Mutational analysis of a minibinder against a grass POT1/Cdc13 domain protein

The target is a telomeric single-stranded DNA binding POT1/Cdc13 domain-containing protein from Poaceae, possibly a single domain of it.

Target sequence: MEEAAAPERKRPRDGDVGPSTAAAAAAASGEAQYVYLPIADALKAPGARVCLFAAVSEIGAAVRSRGTDFTLTLRIVDHSRASAISVTFFADNTALLPCVRSSGDVISLHNVVITMHHGEFFVTYNKRFSSFALFEGKVSTGCIPYQHSMKYHGSKHDSEFLTHLRMWLVYNPPGEYVTAS

Starting minibinder: GPLNPKQQRLLEALVEYLREVEAEYGPPTEEESERFFQKLAKYLKGEDVPTLRRIFEMARAIVAQ

Predicted starting complex, target first:
Amino acid sequence: MEEAAAPERKRPRDGDVGPSTAAAAAAASGEAQYVYLPIADALKAPGARVCLFAAVSEIGAAVRSRGTDFTLTLRIVDHSRASAISVTFFADNTALLPCVRSSGDVISLHNVVITMHHGEFFVTYNKRFSSFALFEGKVSTGCIPYQHSMKYHGSKHDSEFLTHLRMWLVYNPPGEYVTAS
Amino acid sequence: GPLNPKQQRLLEALVEYLREVEAEYGPPTEEESERFFQKLAKYLKGEDVPTLRRIFEMARAIVAQ
Repeated sequence: MEEAAAPERKRPRDGDVGPSTAAAAAAASGEAQYVYLPIADALKAPGARVCLFAAVSEIGAAVRSRGTDFTLTLRIVDHSRASAISVTFFADNTALLPCVRSSGDVISLHNVVITMHHGEFFVTYNKRFSSFALFEGKVSTGCIPYQHSMKYHGSKHDSEFLTHLRMWLVYNPPGEYVTAS
Repeated sequence: GPLNPKQQRLLEALVEYLREVEAEYGPPTEEESERFFQKLAKYLKGEDVPTLRRIFEMARAIVAQ
């Protein structure tokens, strides 16, 4: 519960403690309700609502679906497994889709569900329950997302997840050939 | 011994991060540093833990100057 109030230090962060907004959110929540899991662990709990911090490895094109909606698929990866997993977004306005600036950026996903279809795992994003935020993948670019969905609320844990994932990306840059040939 | 390019990039990133932490919050406690390191080691499984520890301590020493 008490993760919303980090007692040892004062660090104003938009994801955790924007002066007026974070103070209101911290007072209201009383407990962090988000369960953040590495992707590999999330795959062991299909059907459960989980939260993910992941690097975007591939950015699909936003395309019009058969109706009036646009659809976008991202491939996401983290330190916990070698292969990426897909997440698909739908919106009637492309500005509501995650507008990822480059591969290697980071996405935070709240309240998403892992599903399986024909033996392949997918991340199901539900715009009624799920939210996202986008961050630069480079170290030292802060915890202010450059885009977030309306329902996204930052967590005091965002800075730590971002820092470790960004270090992982420095150590394992997308496309760098380390041990595989 | 000398750091390979991957390890050098990690050292530089850690120095940059630790400088920011110290500037915003002051020096981290030993407990905070150890918690950060243990999580880092879980993310960076491709390097052995003693080597990661050495790099982390090098970064801490650089920032302490």

All structures and effects on binding described here are computed predictions, not measurements.

1. The first variant changes R to E at position 9, E to D at position 24 and K to L at position 39, and comes out behind the starting design in the prediction. In the binder's second helix, K39 forms a salt bridge with target E160 and lies against F161 and H164, whereas leucine keeps only H164. In the first helix, position 9 trades a hydrogen bond to the backbone of target V170 for simple packing, and position 24 has no lasting contact. The lost polar interactions are a plausible cost, though neither is tested alone.

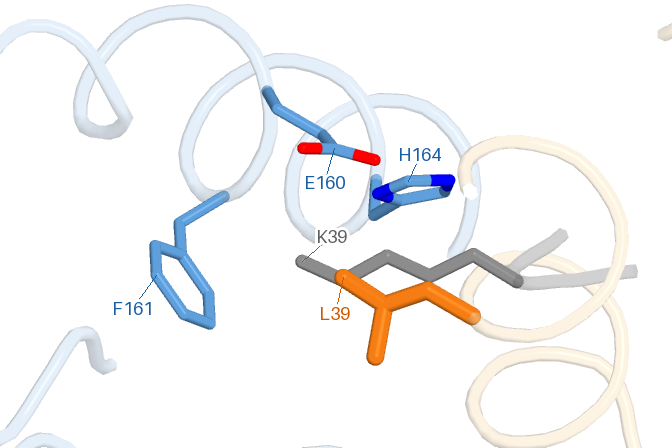
K to L at position 39, with the old side chain in gray, the new one in orange and target E160, F161 and H164 in blue. Here and below, any dashes link polar atoms that lie close in one sampled model; the text goes by what most predictions agree on, which may be fewer bonds.

2. Changing K to E at position 42 puts the variant ahead of the starting design in the prediction. Either residue, in the second helix, only grazes target H79. Binder K6 loses its hydrogen bond to target Y171 and binder K39 leaves target F161, so the contacts do not explain the gain; a longer-range effect of the reversed charge is possible. This variant becomes the working design.

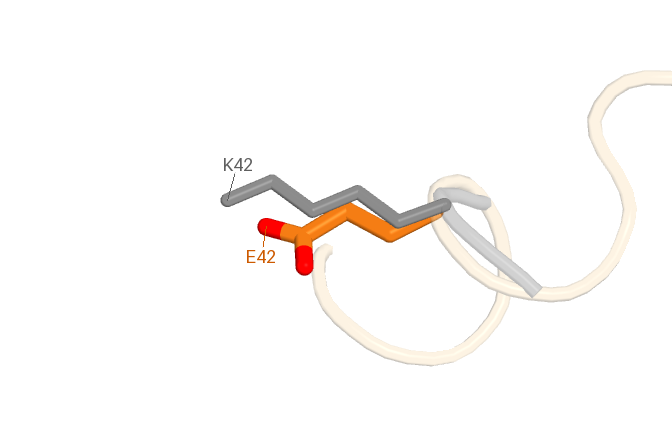
K to E at position 42, with no target residue near enough to show.

3. With L to F at position 44, the variant comes out far behind in the prediction. The leucine, late in the second helix, rests against target W168 and Y171. Phenylalanine keeps both and reaches M167, but binder E16 loses its hydrogen bond to target S140. The larger, rigid ring may fit this hydrophobic patch less well despite touching more of it.

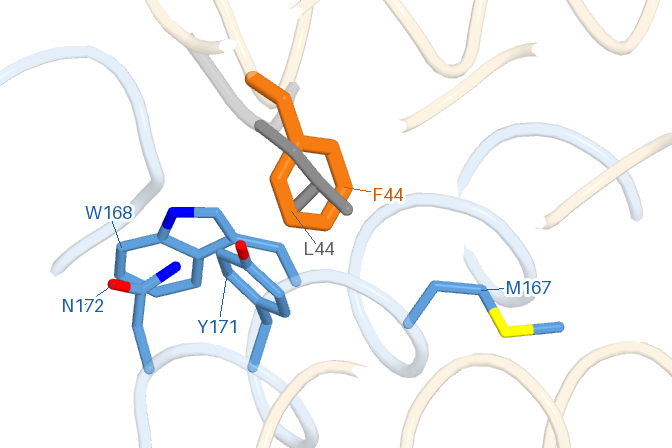
L to F at position 44, beside target M167, W168, Y171 and N172.

4. This variant combines Y to H at position 17, E to D at position 32 and G to P at position 46, and comes out ahead in the prediction. Histidine in the first helix meets target T163 and M167 as tyrosine does, D32 only brushes target R9, and P46 lies in a loop without steady contact. The binder shifts, losing hydrogen bonds from its E16 and E47 and the contact of its L40 with target H164. A smaller ring or a stiffer loop might help, but no mutation can be credited individually. All three enter the working design.

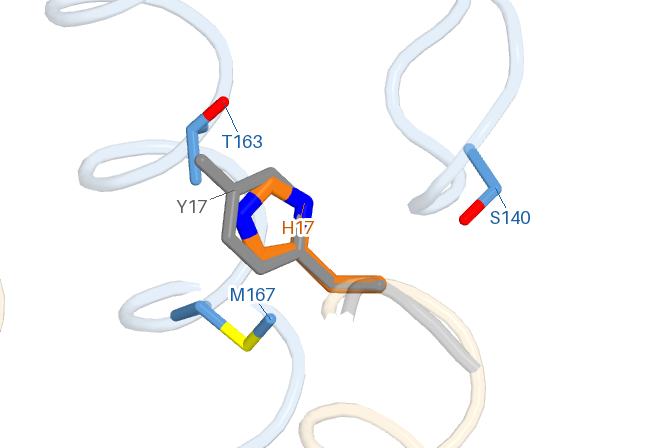
Y to H at position 17, with the old binder overlaid on the new pose near target S140, T163 and M167.

5. Together, K to R at position 6, E to R at position 20 and F to Y at position 56 leave the variant far behind in the prediction. It cannot be placed reliably on the target. In the working design, K6 lies against target Y171, E20 hydrogen bonds to target S140, and F56, in the third helix, has no steady target partner. Arginine could disrupt the S140 bond, or the added hydroxyl could disturb the binder's own packing.

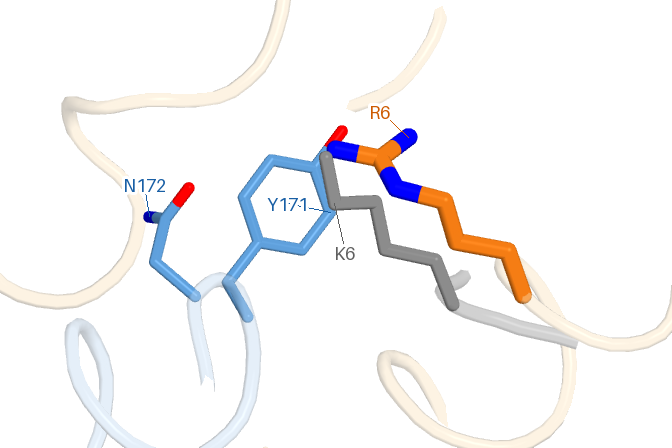
K to R at position 6, with the variant overlaid on the earlier pose near target Y171 and N172.

6. A variant with K to R at position 6, E to K at position 24 and S to A at position 33 comes out about level in the prediction. Arginine keeps the packing against target Y171 and adds hydrogen bonds to its backbone and to N172, while positions 24 and 33 stay uninvolved. The shifted binder gains packing through L10 and L40, but its L44 leaves target W168. These changes may offset one another, and the working design is kept.

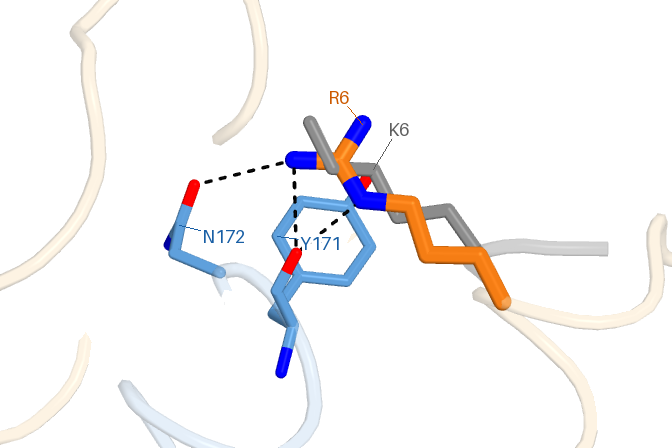
K to R at position 6, beside target Y171 and N172.

7. Mutating D to Y at position 32, L to W at position 40 and Y to S at position 43 sends the variant far behind in the prediction. No dependable binding arrangement emerges. In the working design's second helix, D32 is peripheral, but L40 contacts target M167 and Y43 covers target H79, H164 and L165. Tryptophan may crowd the interface while serine removes a broad aromatic surface, although the effects cannot be separated.

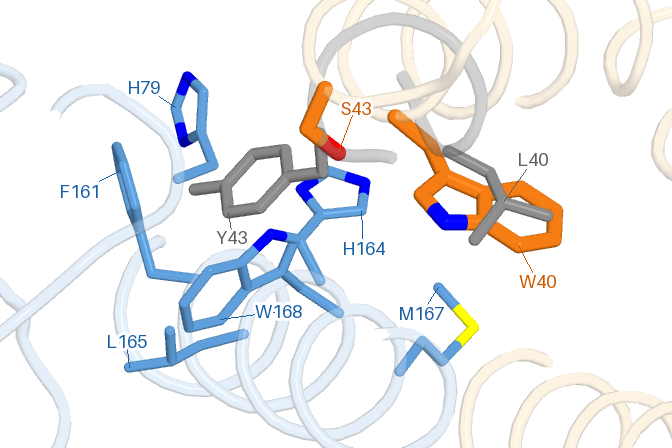
Y to S at position 43 and L to W at position 40, near target H79, H164, L165, M167 and W168.

8. Here the mutations are L to G at position 14, Y to L at position 43 and L to A at position 44, and the variant comes out far behind in the prediction. Glycine nearly abolishes the contact of position 14 with target M167, and alanine loses the hold of position 44 on target W168 and Y171. Binder L43 keeps target H79 and H164 but exchanges L165 for W168. Reduced hydrophobic burial is a likely cause, and glycine may also destabilize the first helix.

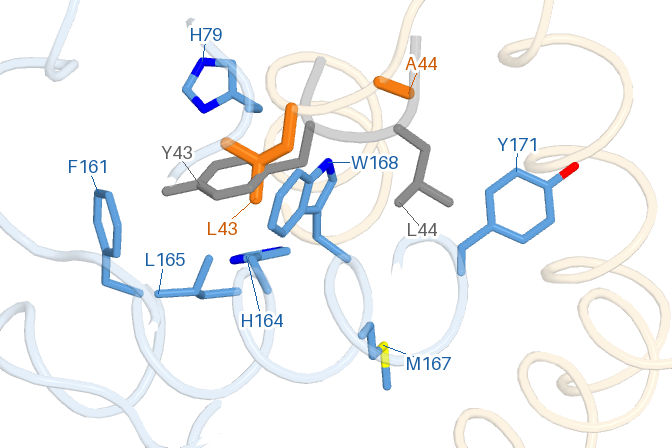
Y to L at position 43 and L to A at position 44, near target H79, H164, L165, W168 and Y171.

9. On its own, K to R at position 6 comes out about even with the working design in the prediction. The guanidinium-bearing residue again adds hydrogen bonds to target N172 and the backbone of Y171, perhaps to little effect because such bonds compete with water. The mutation is not retained. Its neutrality suggests that the setback in variant 5 involves position 20, position 56 or both.

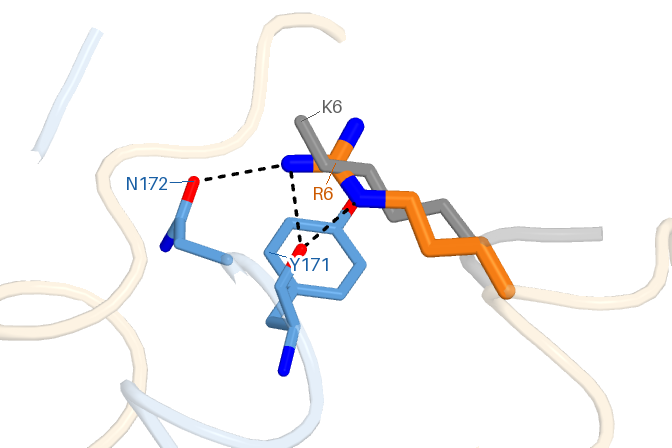
K to R at position 6, with target Y171 and N172.

10. The single mutation F to G at position 36 places the variant far behind in the prediction. Phenylalanine in the second helix lies across target T163 and H164, and glycine holds neither. The binder resettles, restoring its K39 salt bridge to target E160 and its L40 contact with target H164, but these do not compensate. Both the missing ring and glycine's poor helix propensity may contribute.

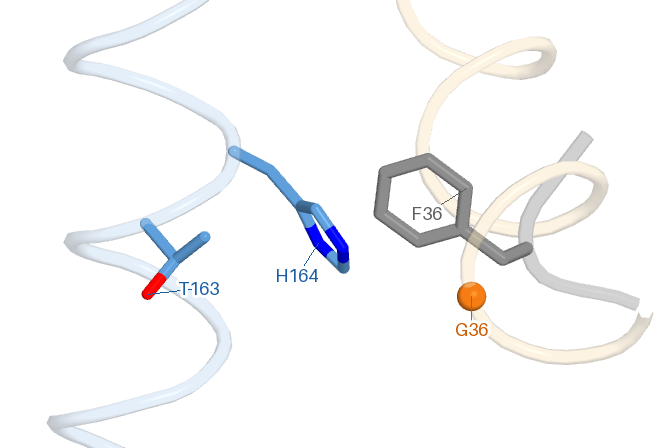
F to G at position 36, opposite target T163 and H164.

11. Combining R to H at position 9, E to F at position 20 and Y to L at position 43 gives a variant that falls far behind in the prediction. Histidine meets target V170 more fully than arginine does, but phenylalanine cannot keep the side-chain hydrogen bond to target S140 and only skims G142. Binder L43 again trades target L165 for W168. The lost bond and the lost tyrosine are possible costs, though any of the mutations could be responsible.

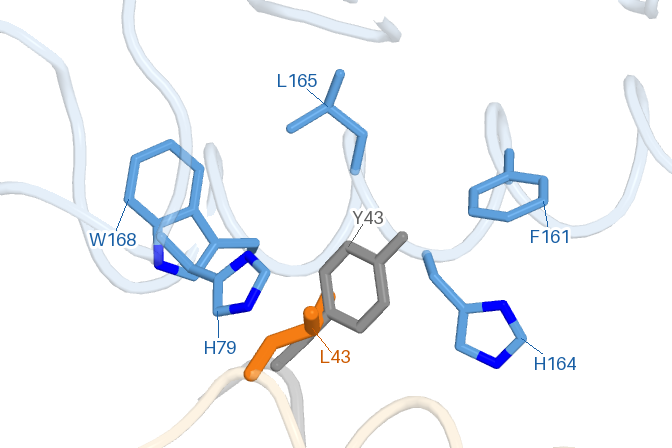
Y to L at position 43, among target H79, F161, H164, L165 and W168.

12. With K to E at position 6, Q to E at position 7 and R to F at position 35, the variant comes out far behind in the prediction. Its placement on the target is uncertain. In the working design, K6 rests on target Y171, Q7 grazes it, and R35 sits near the like-charged target R9. Any relief of that repulsion appears to be outweighed, possibly by the acidic pair near Y171 or by the new phenylalanine itself.

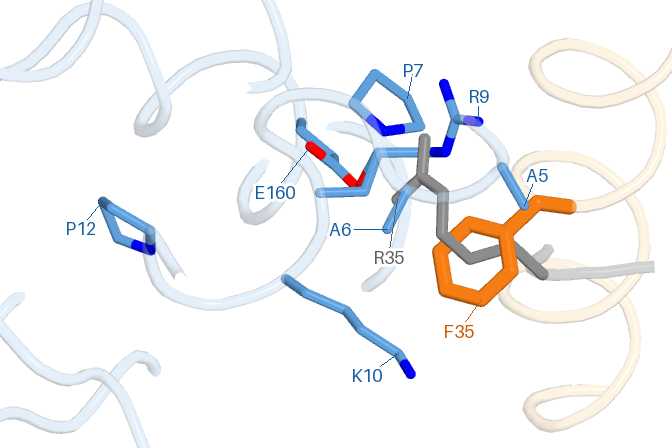
R to F at position 35, near target P7, R9, K10, P12 and E160.

13. The mutations R to N at position 9, E to Q at position 16 and F to I at position 36 put the variant far behind in the prediction. Position 9 remains marginal, position 16 loses target S140, and isoleucine fails to hold target T163 and H164. Binder Y43 and L44 also lose some packing as the pose moves. The result is consistent with a need for the ring at position 36, but does not isolate it.

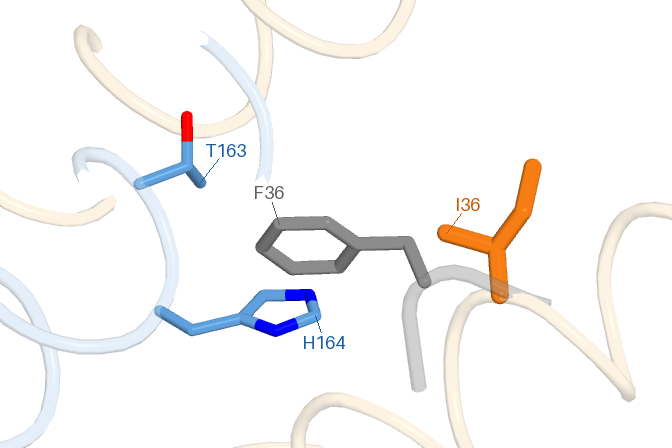
F to I at position 36, opposite target T163 and H164.

14. This variant carries A to Y at position 13, K to L at position 39 and E to S at position 42, and comes out far behind in the prediction. No trustworthy pose is found. In the working design, A13 of the first helix nestles against target V139, M167 and V170, where tyrosine probably has too little room. The other mutations replace a lysine that lies on target H164 and the glutamate favored in variant 2, so they may also contribute.

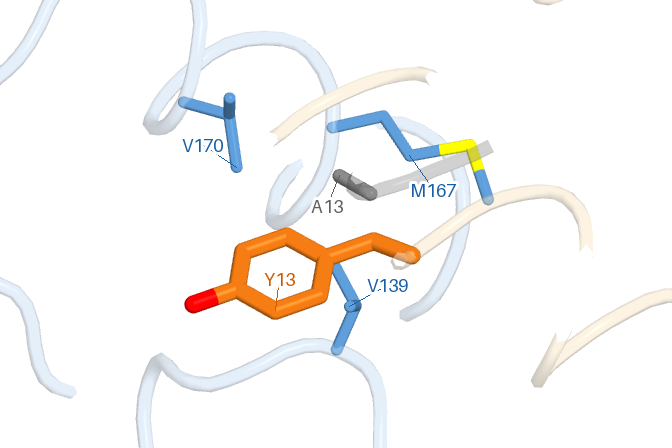
A to Y at position 13, facing target V139, M167 and V170.

15. Made alone, R to H at position 9 comes out far behind in the prediction. The binder's arginine only brushes target V170 and P173, and histidine has no steady contact, so direct interactions do not explain the size of the loss. The binder shifts, gaining some contacts while its A13 leaves target V170 and its L44 leaves target W168. Arginine may therefore matter indirectly, and this mutation could account for much of the result in variant 11.

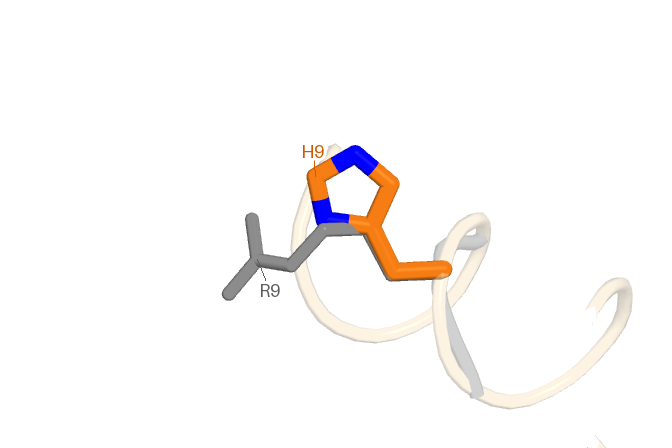
R to H at position 9, with the old binder overlaid on the new pose and no target residue near enough to show.

The best design overall is variant 4, which comes out far ahead of the start in the prediction and has a confidently modelled interface. It carries Y to H at position 17, E to D at position 32, K to E at position 42 and G to P at position 46.

Final sequence: GPLNPKQQRLLEALVEHLREVEAEYGPPTEEDSERFFQKLAEYLKPEDVPTLRRIFEMARAIVAQ

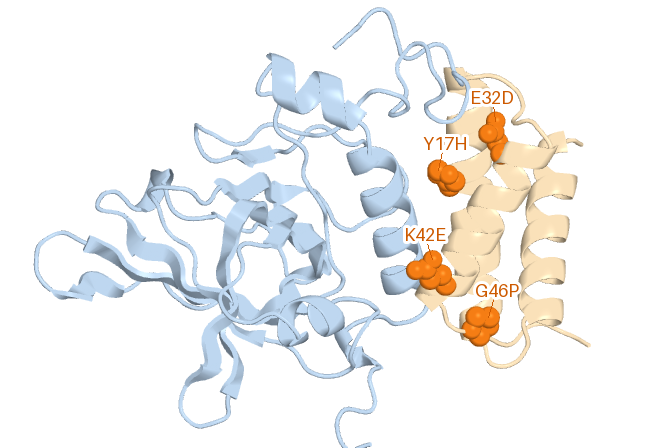
The final complex, with the target in pale blue, the binder in pale orange and side chains that differ from the start as orange spheres.

The predictions favor a binder whose first two helices cover the largely hydrophobic target helix from T163 to Y171. On the binder's first helix, this means a small residue at position 13, leucines at 10 and 14, a ring such as histidine at 17, and glutamate at 20 to hydrogen bond with target S140. Lysine and arginine serve about equally at position 6, while arginine is favored at 9 despite its slight contact. On the second helix, the preferred set is phenylalanine at 36, lysine at 39, leucines at 40 and 44, tyrosine at 43, and glutamate rather than lysine at 42.

Single mutations support the preferences at binder positions 6, 9, 36, 42 and 44; the rest are inferred from combined mutations and modelled contacts. The predictions disfavor removing the ring at 36, replacing arginine at 9 or introducing phenylalanine at 44, and, less certainly, adding bulk at 13 or 40 or trimming the side chains at 14, 43 and 44.